The target is a toxin from Methylococcaceae: MSLPDVALILSPQAEEDFTDILQYTLNTWSEAQTYAYRAILDKALLAIQQYPQIGQVRPELSAAHRLFPAGHHIIVYRVKDNTVYVSRILHERMDITRHI

The starting antibody Fv, with its heavy (H:) and light (L:) chains each numbered sequentially, is: VH: EVQLVESGAEVKKPGSSVKVSCKASGGNFKQFTFSWVRQAPGQGLEWMGRIAVIYISARYAQKFQGRVTITADESTSTAYMELSSLRSEDTAVYYCARSVGYVLALQSGYWGQGTTVTVSS VL: QSALTQPASVSGSLGQSVTISCTGTSSKVILLFYQSWYQQHPGKAPNLMIYDTNRSSGVSNRFSGSKSGNTASLTISGLQAEDEADYYCSSNILFWKMVFGGGTKLTVL

This is the structural model for those sequences.
Amino acid sequence: MSLPDVALILSPQAEEDFTDILQYTLNTWSEAQTYAYRAILDKALLAIQQYPQIGQVRPELSAAHRLFPAGHHIIVYRVKDNTVYVSRILHERMDITRHI
Amino acid sequence: EVQLVESGAEVKKPGSSVKVSCKASGGNFKQFTFSWVRQAPGQGLEWMGRIAVIYISARYAQKFQGRVTITADESTSTAYMELSSLRSEDTAVYYCARSVGYVLALQSGYWGQGTTVTVSS
Amino acid sequence: QSALTQPASVSGSLGQSVTISCTGTSSKVILLFYQSWYQQHPGKAPNLMIYDTNRSSGVSNRFSGSKSGNTASLTISGLQAEDEADYYCSSNILFWKMVFGGGTKLTVL
């Protein structure tokens, strides 16, 4: 089994964010749309793992935090010691400064 | 190359506690999650909980909430599961399991040999 | 009531193919899992065979997993004697929560 060079770890809150997003999508839309949206989120997380610097730094947030879009959500993460730490996965309309 | 070695078999009385250890080698211990899964004689696999080592974040199956504590010690690369208020139905083989390669999902690719815990009076 | 239902047993002859099913009993379970299959021989720890879309390292290409709707399937082609074991499906419904099916005993005739 081949391991990625950079580890990616979801915080407890980011795990709940991901789960809540999928549960909301299932309750609101269809099983097929939930599966498709899961793939969008997975693809974004894998892109960050492959290119940890891909997300845009927001100066008004911590200099260590980066943002990367995934569908209608934004993945909030930081990089330290060859590890991506996903802090949150927030809806694009949320005020990120209040949820970090 | 990846190895999970669990502590030895235990015989316990009802009402007591047991703490099973799981020493991991191969790979960076804190990158992974470790799950505890038990199997009563002749029964299926039952997930008890897991720990995300870097965050020291444990989550438990509802059935075990309040009786199980899962911890990890980075300095010894060892995960622990403690189950309290033991009953006869807690007699089982207790497995530790480590996630595969990266933590996007909790698939358990590496398993310890199992620790038999027998609860009898 | 288990969230994942498997048949208690299946059987097949040497060289044939068998399929083991795993069906979610709740819509919340059906769509939120990274589906996996584990093989367990008597007295041994489980062994991960299939995770998501991948065979685990060292697993024969005789083993394949598929999903459709709320059902996942493990297909074992070219049955061999050593395939006789218990097989468990699992789901990672939440990134932190794992659920196992009740297990299926495969008998090779």
């Amino acid at each position: 089994m081949s391991l990625p060079d950079v580890a990616l770890i979801l915080s407890p809150q980011a795990e709940e964010d991901f789960t809540d997003i999928l549960q909301y999508t299932l309750n609101t839309w269809s099983e097929a749309q939930t599966y498709a949206y899961r793939a969008i989120l997975d693809k974004a997380l894998l892109a960050i793992q492959q290119y940890p610097q891909i997300g845009q730094v927001r100066p008004e947030l911590s200099a260590a935090h980066r943002l990367f879009p995934a569908g209608h959500h934004i993945i909030v993460y930081r990089v330290k010691d060859n590890t991506v730490y996903v802090s949150r996965i927030l809806h694009e309309r949320m005020d990120i400064t209040r949820h970090i | 190359e990846v190895q999970l070695v669990e502590s030895g078999a235990e015989v316990k009385k009802p009402g007591s506690s047991v703490k099973v250890s799981c020493k991991a080698s191969g790979g960076n211990f804190k990158q992974f999650t470790f799950s505890w899964v038990r199997q009563a004689p002749g029964q299926g696999l039952e997930w008890m909980g897991r720990i995300a080592v870097i965050y020291i974040s444990a989550r438990y199956a509802q059935k075990f909430q309040g009786r199980v504590t899962i911890t990890a010690d980075e300095s010894t690369s060892t995960a622990y599961m403690e189950l309290s208020s033991l009953r006869s139905e807690d007699t089982a083989v207790y497995y530790c399991a480590r996630s595969v390669g990266y933590v996007l999902a909790l698939q358990s690719g590496y398993w310890g040999q199992g620790t038999t815990v027998t609860v009898s009076s | 009531q288990s969230a994942l239902t498997q048949p208690a047993s299946v059987s097949g002859s040497l060289g044939q193919s068998v399929t083991i099913s795993c069906t979610g009993t709740s819509s919340k379970v059906i769509l939120l899992f990274y589906q996996s299959w584990y093989q367990q021989h008597p007295g041994k720890a489980p062994n991960l065979m299939i995770y998501d879309t991948n065979r685990s390292s060292g697993v024969s290409n005789r083993f394949s997993g598929s999903k459709s709707g709320n059902t996942a399937s493990l297909t074992i082609s070219g049955l061999q004697a050593e395939d006789e074991a218990d097989y468990y499906c699992s789901s990672n419904i939440l990134f932190w929560k794992m659920v196992f099916g009740g297990g299926t005993k495969l008998t090779v005739l």

All structures and binding changes described here are computed predictions, not measurements.

## Mutant 1: L:L94I

With L:L94I in CDR-L3, computed binding goes up. Leucine and isoleucine both rest against target T19, so the contacts do not explain the gain, though the β-branched shape may fit this helix better. The mutant becomes the template, the design on which further mutations are made.

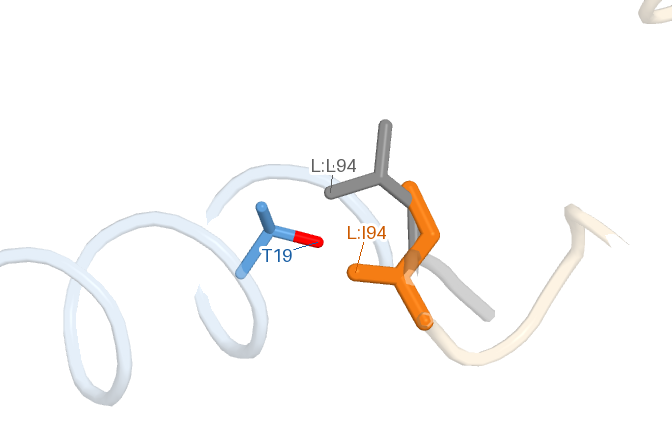
L:L94I beside target T19, with the old side chain in gray, the new one in orange and the target in blue. The close-ups each come from a single predicted structure, whose polar contacts are dashed; a bond that most other predictions lack is treated as absent in the text.

## Mutant 2: H:K30L/H:G101Y/L:L32I

H:K30L/H:G101Y/L:L32I leaves computed binding about the same. H:L30 only grazes target I9, as H:Y101 does P4 and Q49. L:I32 meets target L26, but the backbone hydrogen bonds from L:L32 to Y35 and R38 disappear. Gains and losses may cancel, and the template is unchanged.

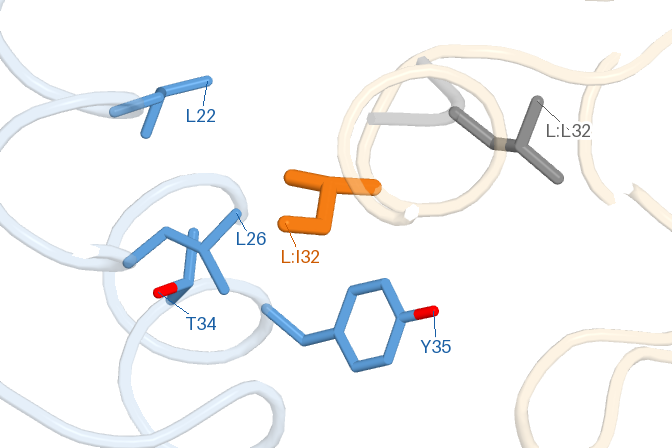
L:L32I near target L22, L26, T34 and Y35, with the old binder laid onto the new pose.

## Mutant 3: H:S57I

The predicted effect of H:S57I in CDR-H2 is negative. The serine lightly touches target P12, whereas the isoleucine lies against L46 and Q49 in a shifted pose, and L:L31 loses target T34. The new hydrophobic contact apparently does not make up for the rearrangement, so the serine stays.

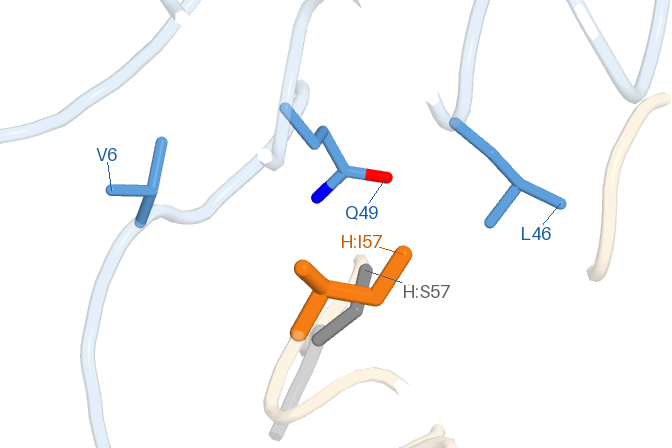
H:S57I near target V6, L46 and Q49, with the old binder superposed on the new pose.

## Mutant 4: H:A52L/H:I54T/H:Y102I

The modelled interaction gets stronger with H:A52L/H:I54T/H:Y102I. In CDR-H2, H:L52 reaches target I9, where alanine had no steady partner, while H:T54 keeps I9 but gives up Y85. In CDR-H3, H:I102 settles against target A7, replacing the tyrosine's glancing contacts with V6, L8 and Q49.

Aliphatic side chains plausibly suit this nonpolar strand well enough to outweigh losses elsewhere, such as that of H:Y55 against target L10. No single mutation can take the credit, and all three enter the template.

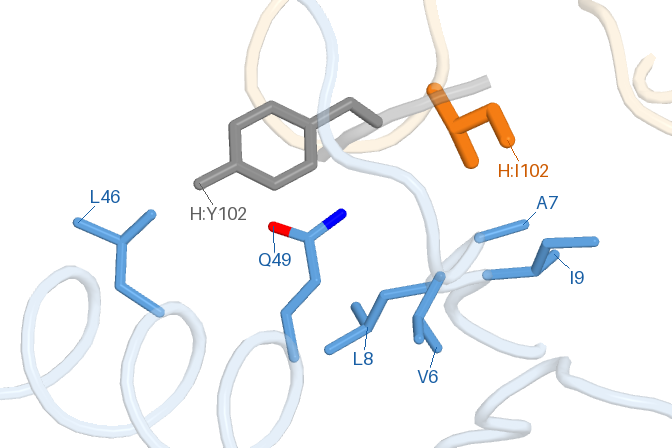
H:Y102I among target V6, A7, L8, I9, L46 and Q49.

## Mutant 5: H:Y55H

The CDR-H2 mutant H:Y55H is predicted to bind much more weakly. Tyrosine spans target I9, S11 and P12; histidine keeps S11 and P12 but loses I9. Elsewhere, H:L104 gains target L45 and L:W96 leaves E15. The smaller, more polar ring probably covers the end of the strand less well. The template keeps its tyrosine.

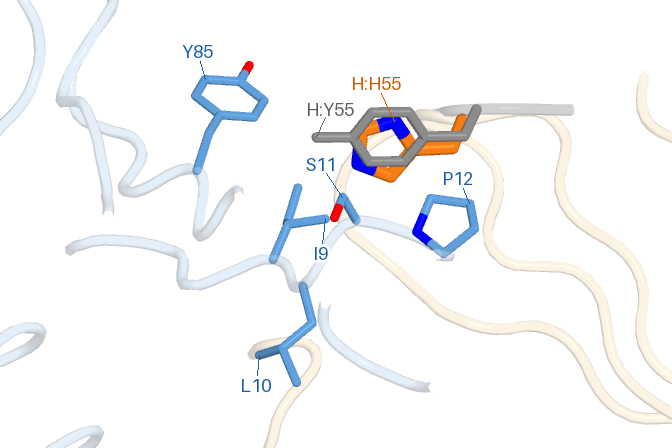
H:Y55H beside target I9, L10, S11, P12 and Y85.

## Mutant 6: H:R50Y/H:Y55F/H:L104E

Computed binding goes down sharply with H:R50Y/H:Y55F/H:L104E. The complex is too uncertain for new contacts to be read. Chemically, H:R50Y removes the charge that pairs with target E15, H:Y55F removes a hydroxyl, and H:L104E adds an acid at a CDR-H3 position that had no steady partner. Their effects cannot be separated, and none is kept.

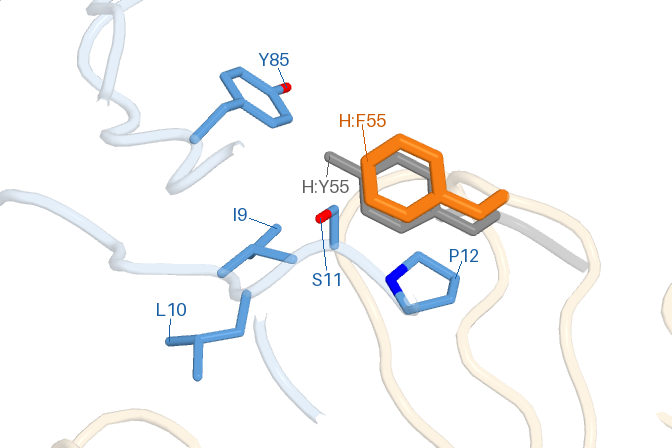
H:Y55F with target I9, L10, S11, P12 and Y85.

## Mutant 7: H:Q31T

H:Q31T in CDR-H1 has a positive predicted effect. Glutamine only brushes target A7, I9 and T83, while threonine sits against A7 and I9. A short side chain bearing a methyl group seems to suit this nonpolar surface.

Other contacts adjust too: H:V103 gains target L45, L:L32 gains T34 and L:F33 gains L22, while the losses include the hydrogen bond from H:R59 to the backbone of target P12. This mutant becomes the template.

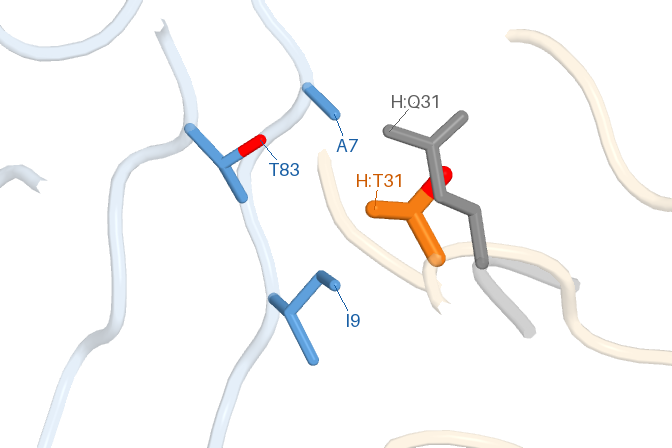
H:Q31T next to target A7, I9 and T83.

## Mutant 8: L:L31V

The modelled interaction is essentially unchanged by L:L31V in CDR-L1. A backbone hydrogen bond to target Y35 fades to a light touch, and L:L32 loses T34. Neighbours may compensate, since L:I30 now leans on target L22 and L:F33 on R38. The template retains leucine.

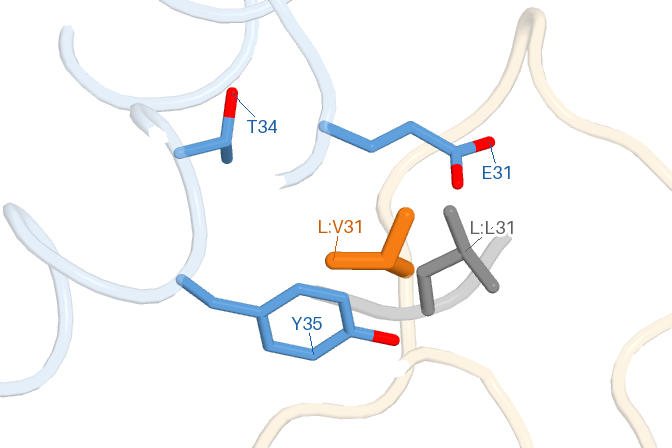
L:L31V near target E31, T34 and Y35.

## Mutant 9: H:Y55G

With H:Y55G, the modelled interaction gets far weaker. Glycine has no side chain to lay across target I9, S11 and P12, leaving only a faint contact with I9, and H:T31 loses I9 as well. Together with the histidine result, this suggests that the site needs a large ring reaching I9. The mutation is discarded.

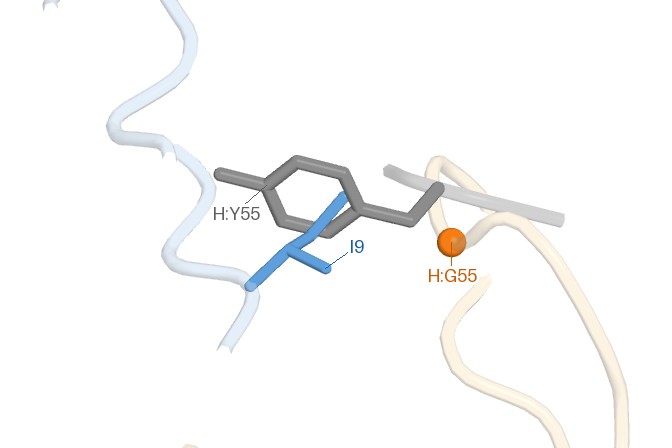
H:Y55G by target I9, with the old binder laid onto the new pose.

## Mutant 10: H:T31N/H:R59K/L:F33H

Computed binding goes down for H:T31N/H:R59K/L:F33H. H:N31 keeps target I9 and trades A7 for a hydrogen bond to T83. H:K59, though still positive, does not reproduce the arginine's salt bridge to target E16. L:H33 leaves target F18 and L22 and merely skims R38 and D42. Any of these changes could contribute, and the template stands.

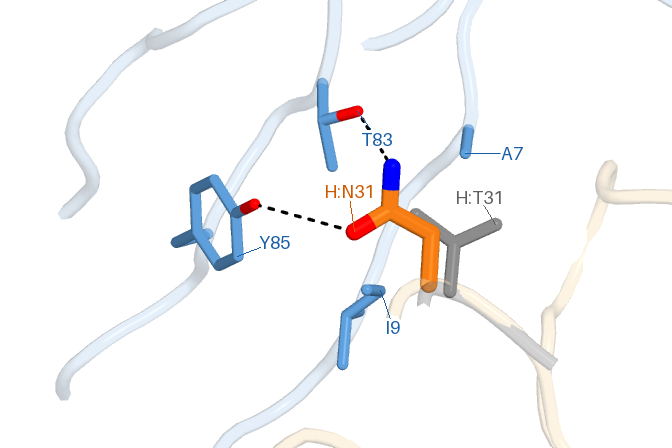
H:T31N among target A7, I9, T83 and Y85.

## Mutant 11: H:Y55R/H:S57K/L:Y51W

The predicted effect of H:Y55R/H:S57K/L:Y51W is strongly negative, and no reliable arrangement of the complex emerges. In the template, H:S57 and the framework residue L:Y51 only graze target P12 and L3, respectively. Losing H:Y55 is a likely cause, given the single mutants there, but it is not isolated here. Nothing is carried forward.

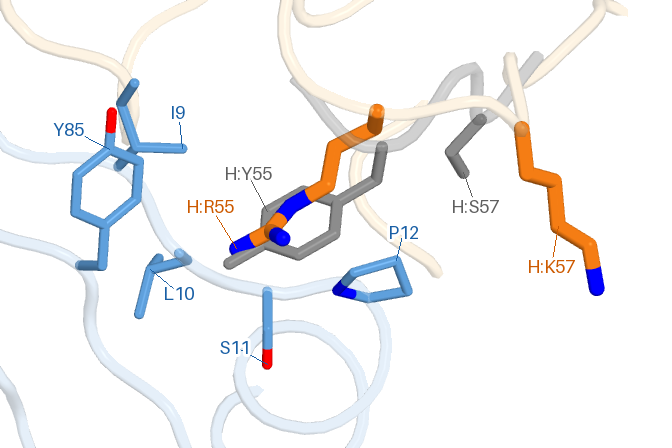
H:Y55R/H:S57K with target I9, L10, S11, P12 and Y85.

## Mutant 12: L:L32T/L:F33H/L:S57Q

L:L32T/L:F33H/L:S57Q is predicted to bind more weakly. L:T32 loses target L26 and T34, L:H33 moves from F18 and L22 to Y35, R38 and A39, and both lose their backbone hydrogen bonds to R38. L:Q57 in CDR-L2 scarcely reaches target M1. The more polar CDR-L1 seems to slip off the nonpolar helix face, and the template is retained.

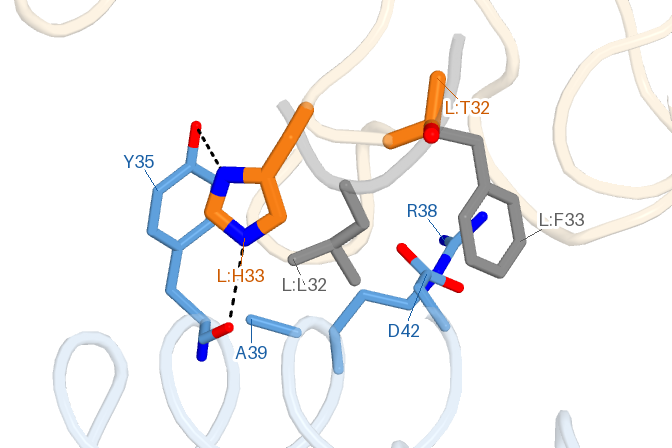
L:L32T/L:F33H near target Y35, R38, A39 and D42, with the old binder superposed on the new pose.

## Mutant 13: L:L31T/L:F33E/L:I94V

L:L31T/L:F33E/L:I94V weakens the modelled interaction. L:V94 still meets target T19, but L:T31 loses the backbone hydrogen bond to Y35. L:E33 abandons target F18 and L22 without forming a salt bridge to R38, and the bridge from L:D52 to R38 breaks. A carboxylate is probably a poor substitute for the phenyl ring, though the other mutations may contribute. All are dropped.

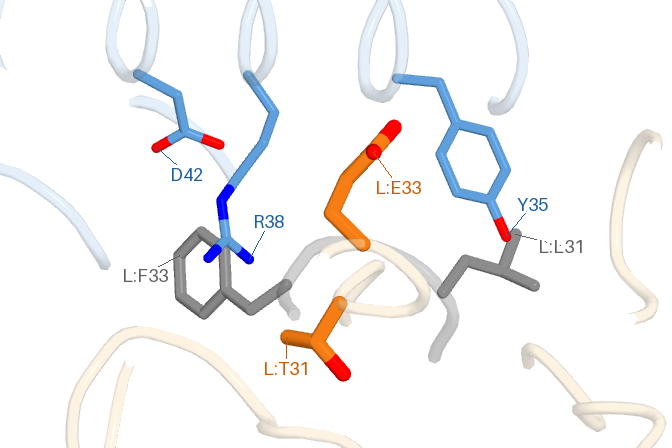
L:L31T/L:F33E near target Y35, R38 and D42, with the old binder laid onto the new pose.

## Mutant 14: H:L52D

With H:L52D, computed binding goes down. Leucine's contact with target I9 gives way to a negative charge near E15, so lost hydrophobic contact and repulsion are both plausible causes. H:T54 picks up target I9, but H:V103 loses L45. Leucine remains in the template.

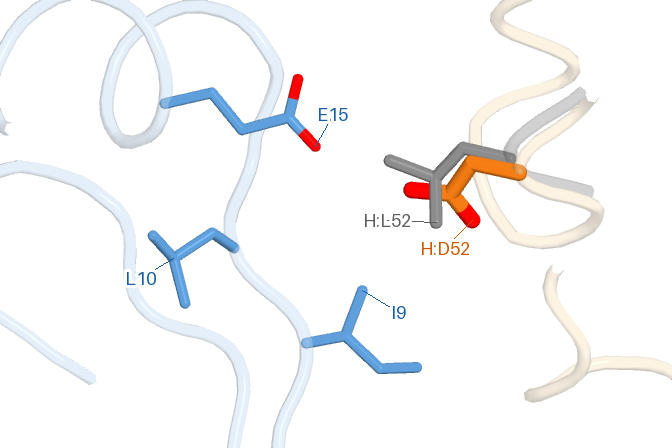
H:L52D beside target I9, L10 and E15.

## Mutant 15: L:F33S

L:F33S has a negative predicted effect. Serine preserves the backbone hydrogen bond to target R38 but loses F18 and L22, and the L:D52 salt bridge goes too. New contacts, including L:S27 with target E31, do not make up the difference. Histidine and glutamate also left F18 and L22, and this single mutation supports the inference that covering them matters. The phenylalanine stays.

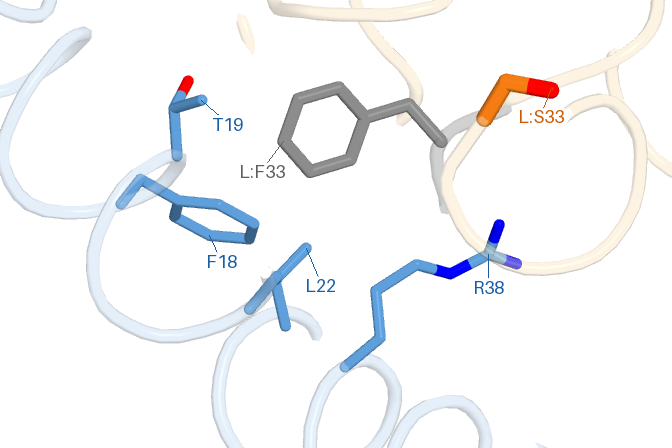
L:F33S near target F18, T19, L22 and R38.

## What the target wants

The best design is mutant 7, which carries H:Q31T/H:A52L/H:I54T/H:Y102I/L:L94I. It is predicted to bind much more tightly than the starting Fv, with moderate confidence in the modelled interface.

Its sequence is: VH: EVQLVESGAEVKKPGSSVKVSCKASGGNFKTFTFSWVRQAPGQGLEWMGRILVTYISARYAQKFQGRVTITADESTSTAYMELSSLRSEDTAVYYCARSVGIVLALQSGYWGQGTTVTVSS VL: QSALTQPASVSGSLGQSVTISCTGTSSKVILLFYQSWYQQHPGKAPNLMIYDTNRSSGVSNRFSGSKSGNTASLTISGLQAEDEADYYCSSNIIFWKMVFGGGTKLTVL

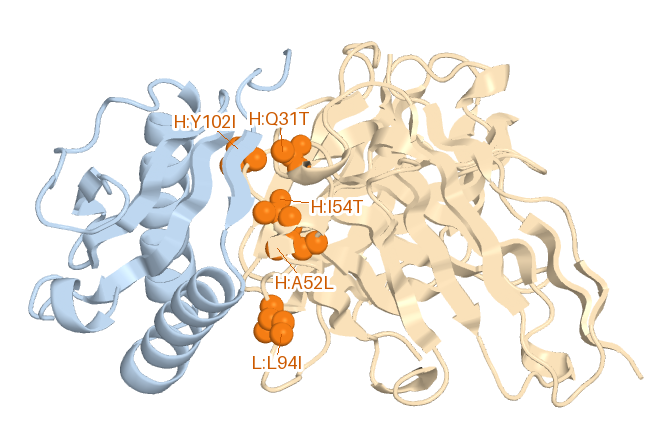
The whole final complex, with the target in pale blue, the binder in pale orange and side chains that differ from the start as orange spheres.

Along target A7 to P12, the predictions favor close, largely nonpolar contact: tyrosine at H:55, a compact threonine at H:31, and leucine rather than an acid at H:52. Nearby, the aliphatic H:V100, H:I102 and H:V103 cover target L3, L46 and L45, respectively.

On the target's helices, they favor phenylalanine at L:33 against F18 and L22, and isoleucine at L:94 against T19, with L:L32 and L:F95 extending the hydrophobic cover. Polar contacts border these patches: H:R50 and H:R59 pair with target E15 and E16, L:D52 and the CDR-L1 backbone hold R38, and L:Y34 hydrogen-bonds to D42. Their individual contributions remain untested.

The predictions argue most strongly against shrinking H:Y55. They also disfavor a polar residue in place of L:F33, a negative charge at H:52 beside target E15, and a bulkier isoleucine at H:57.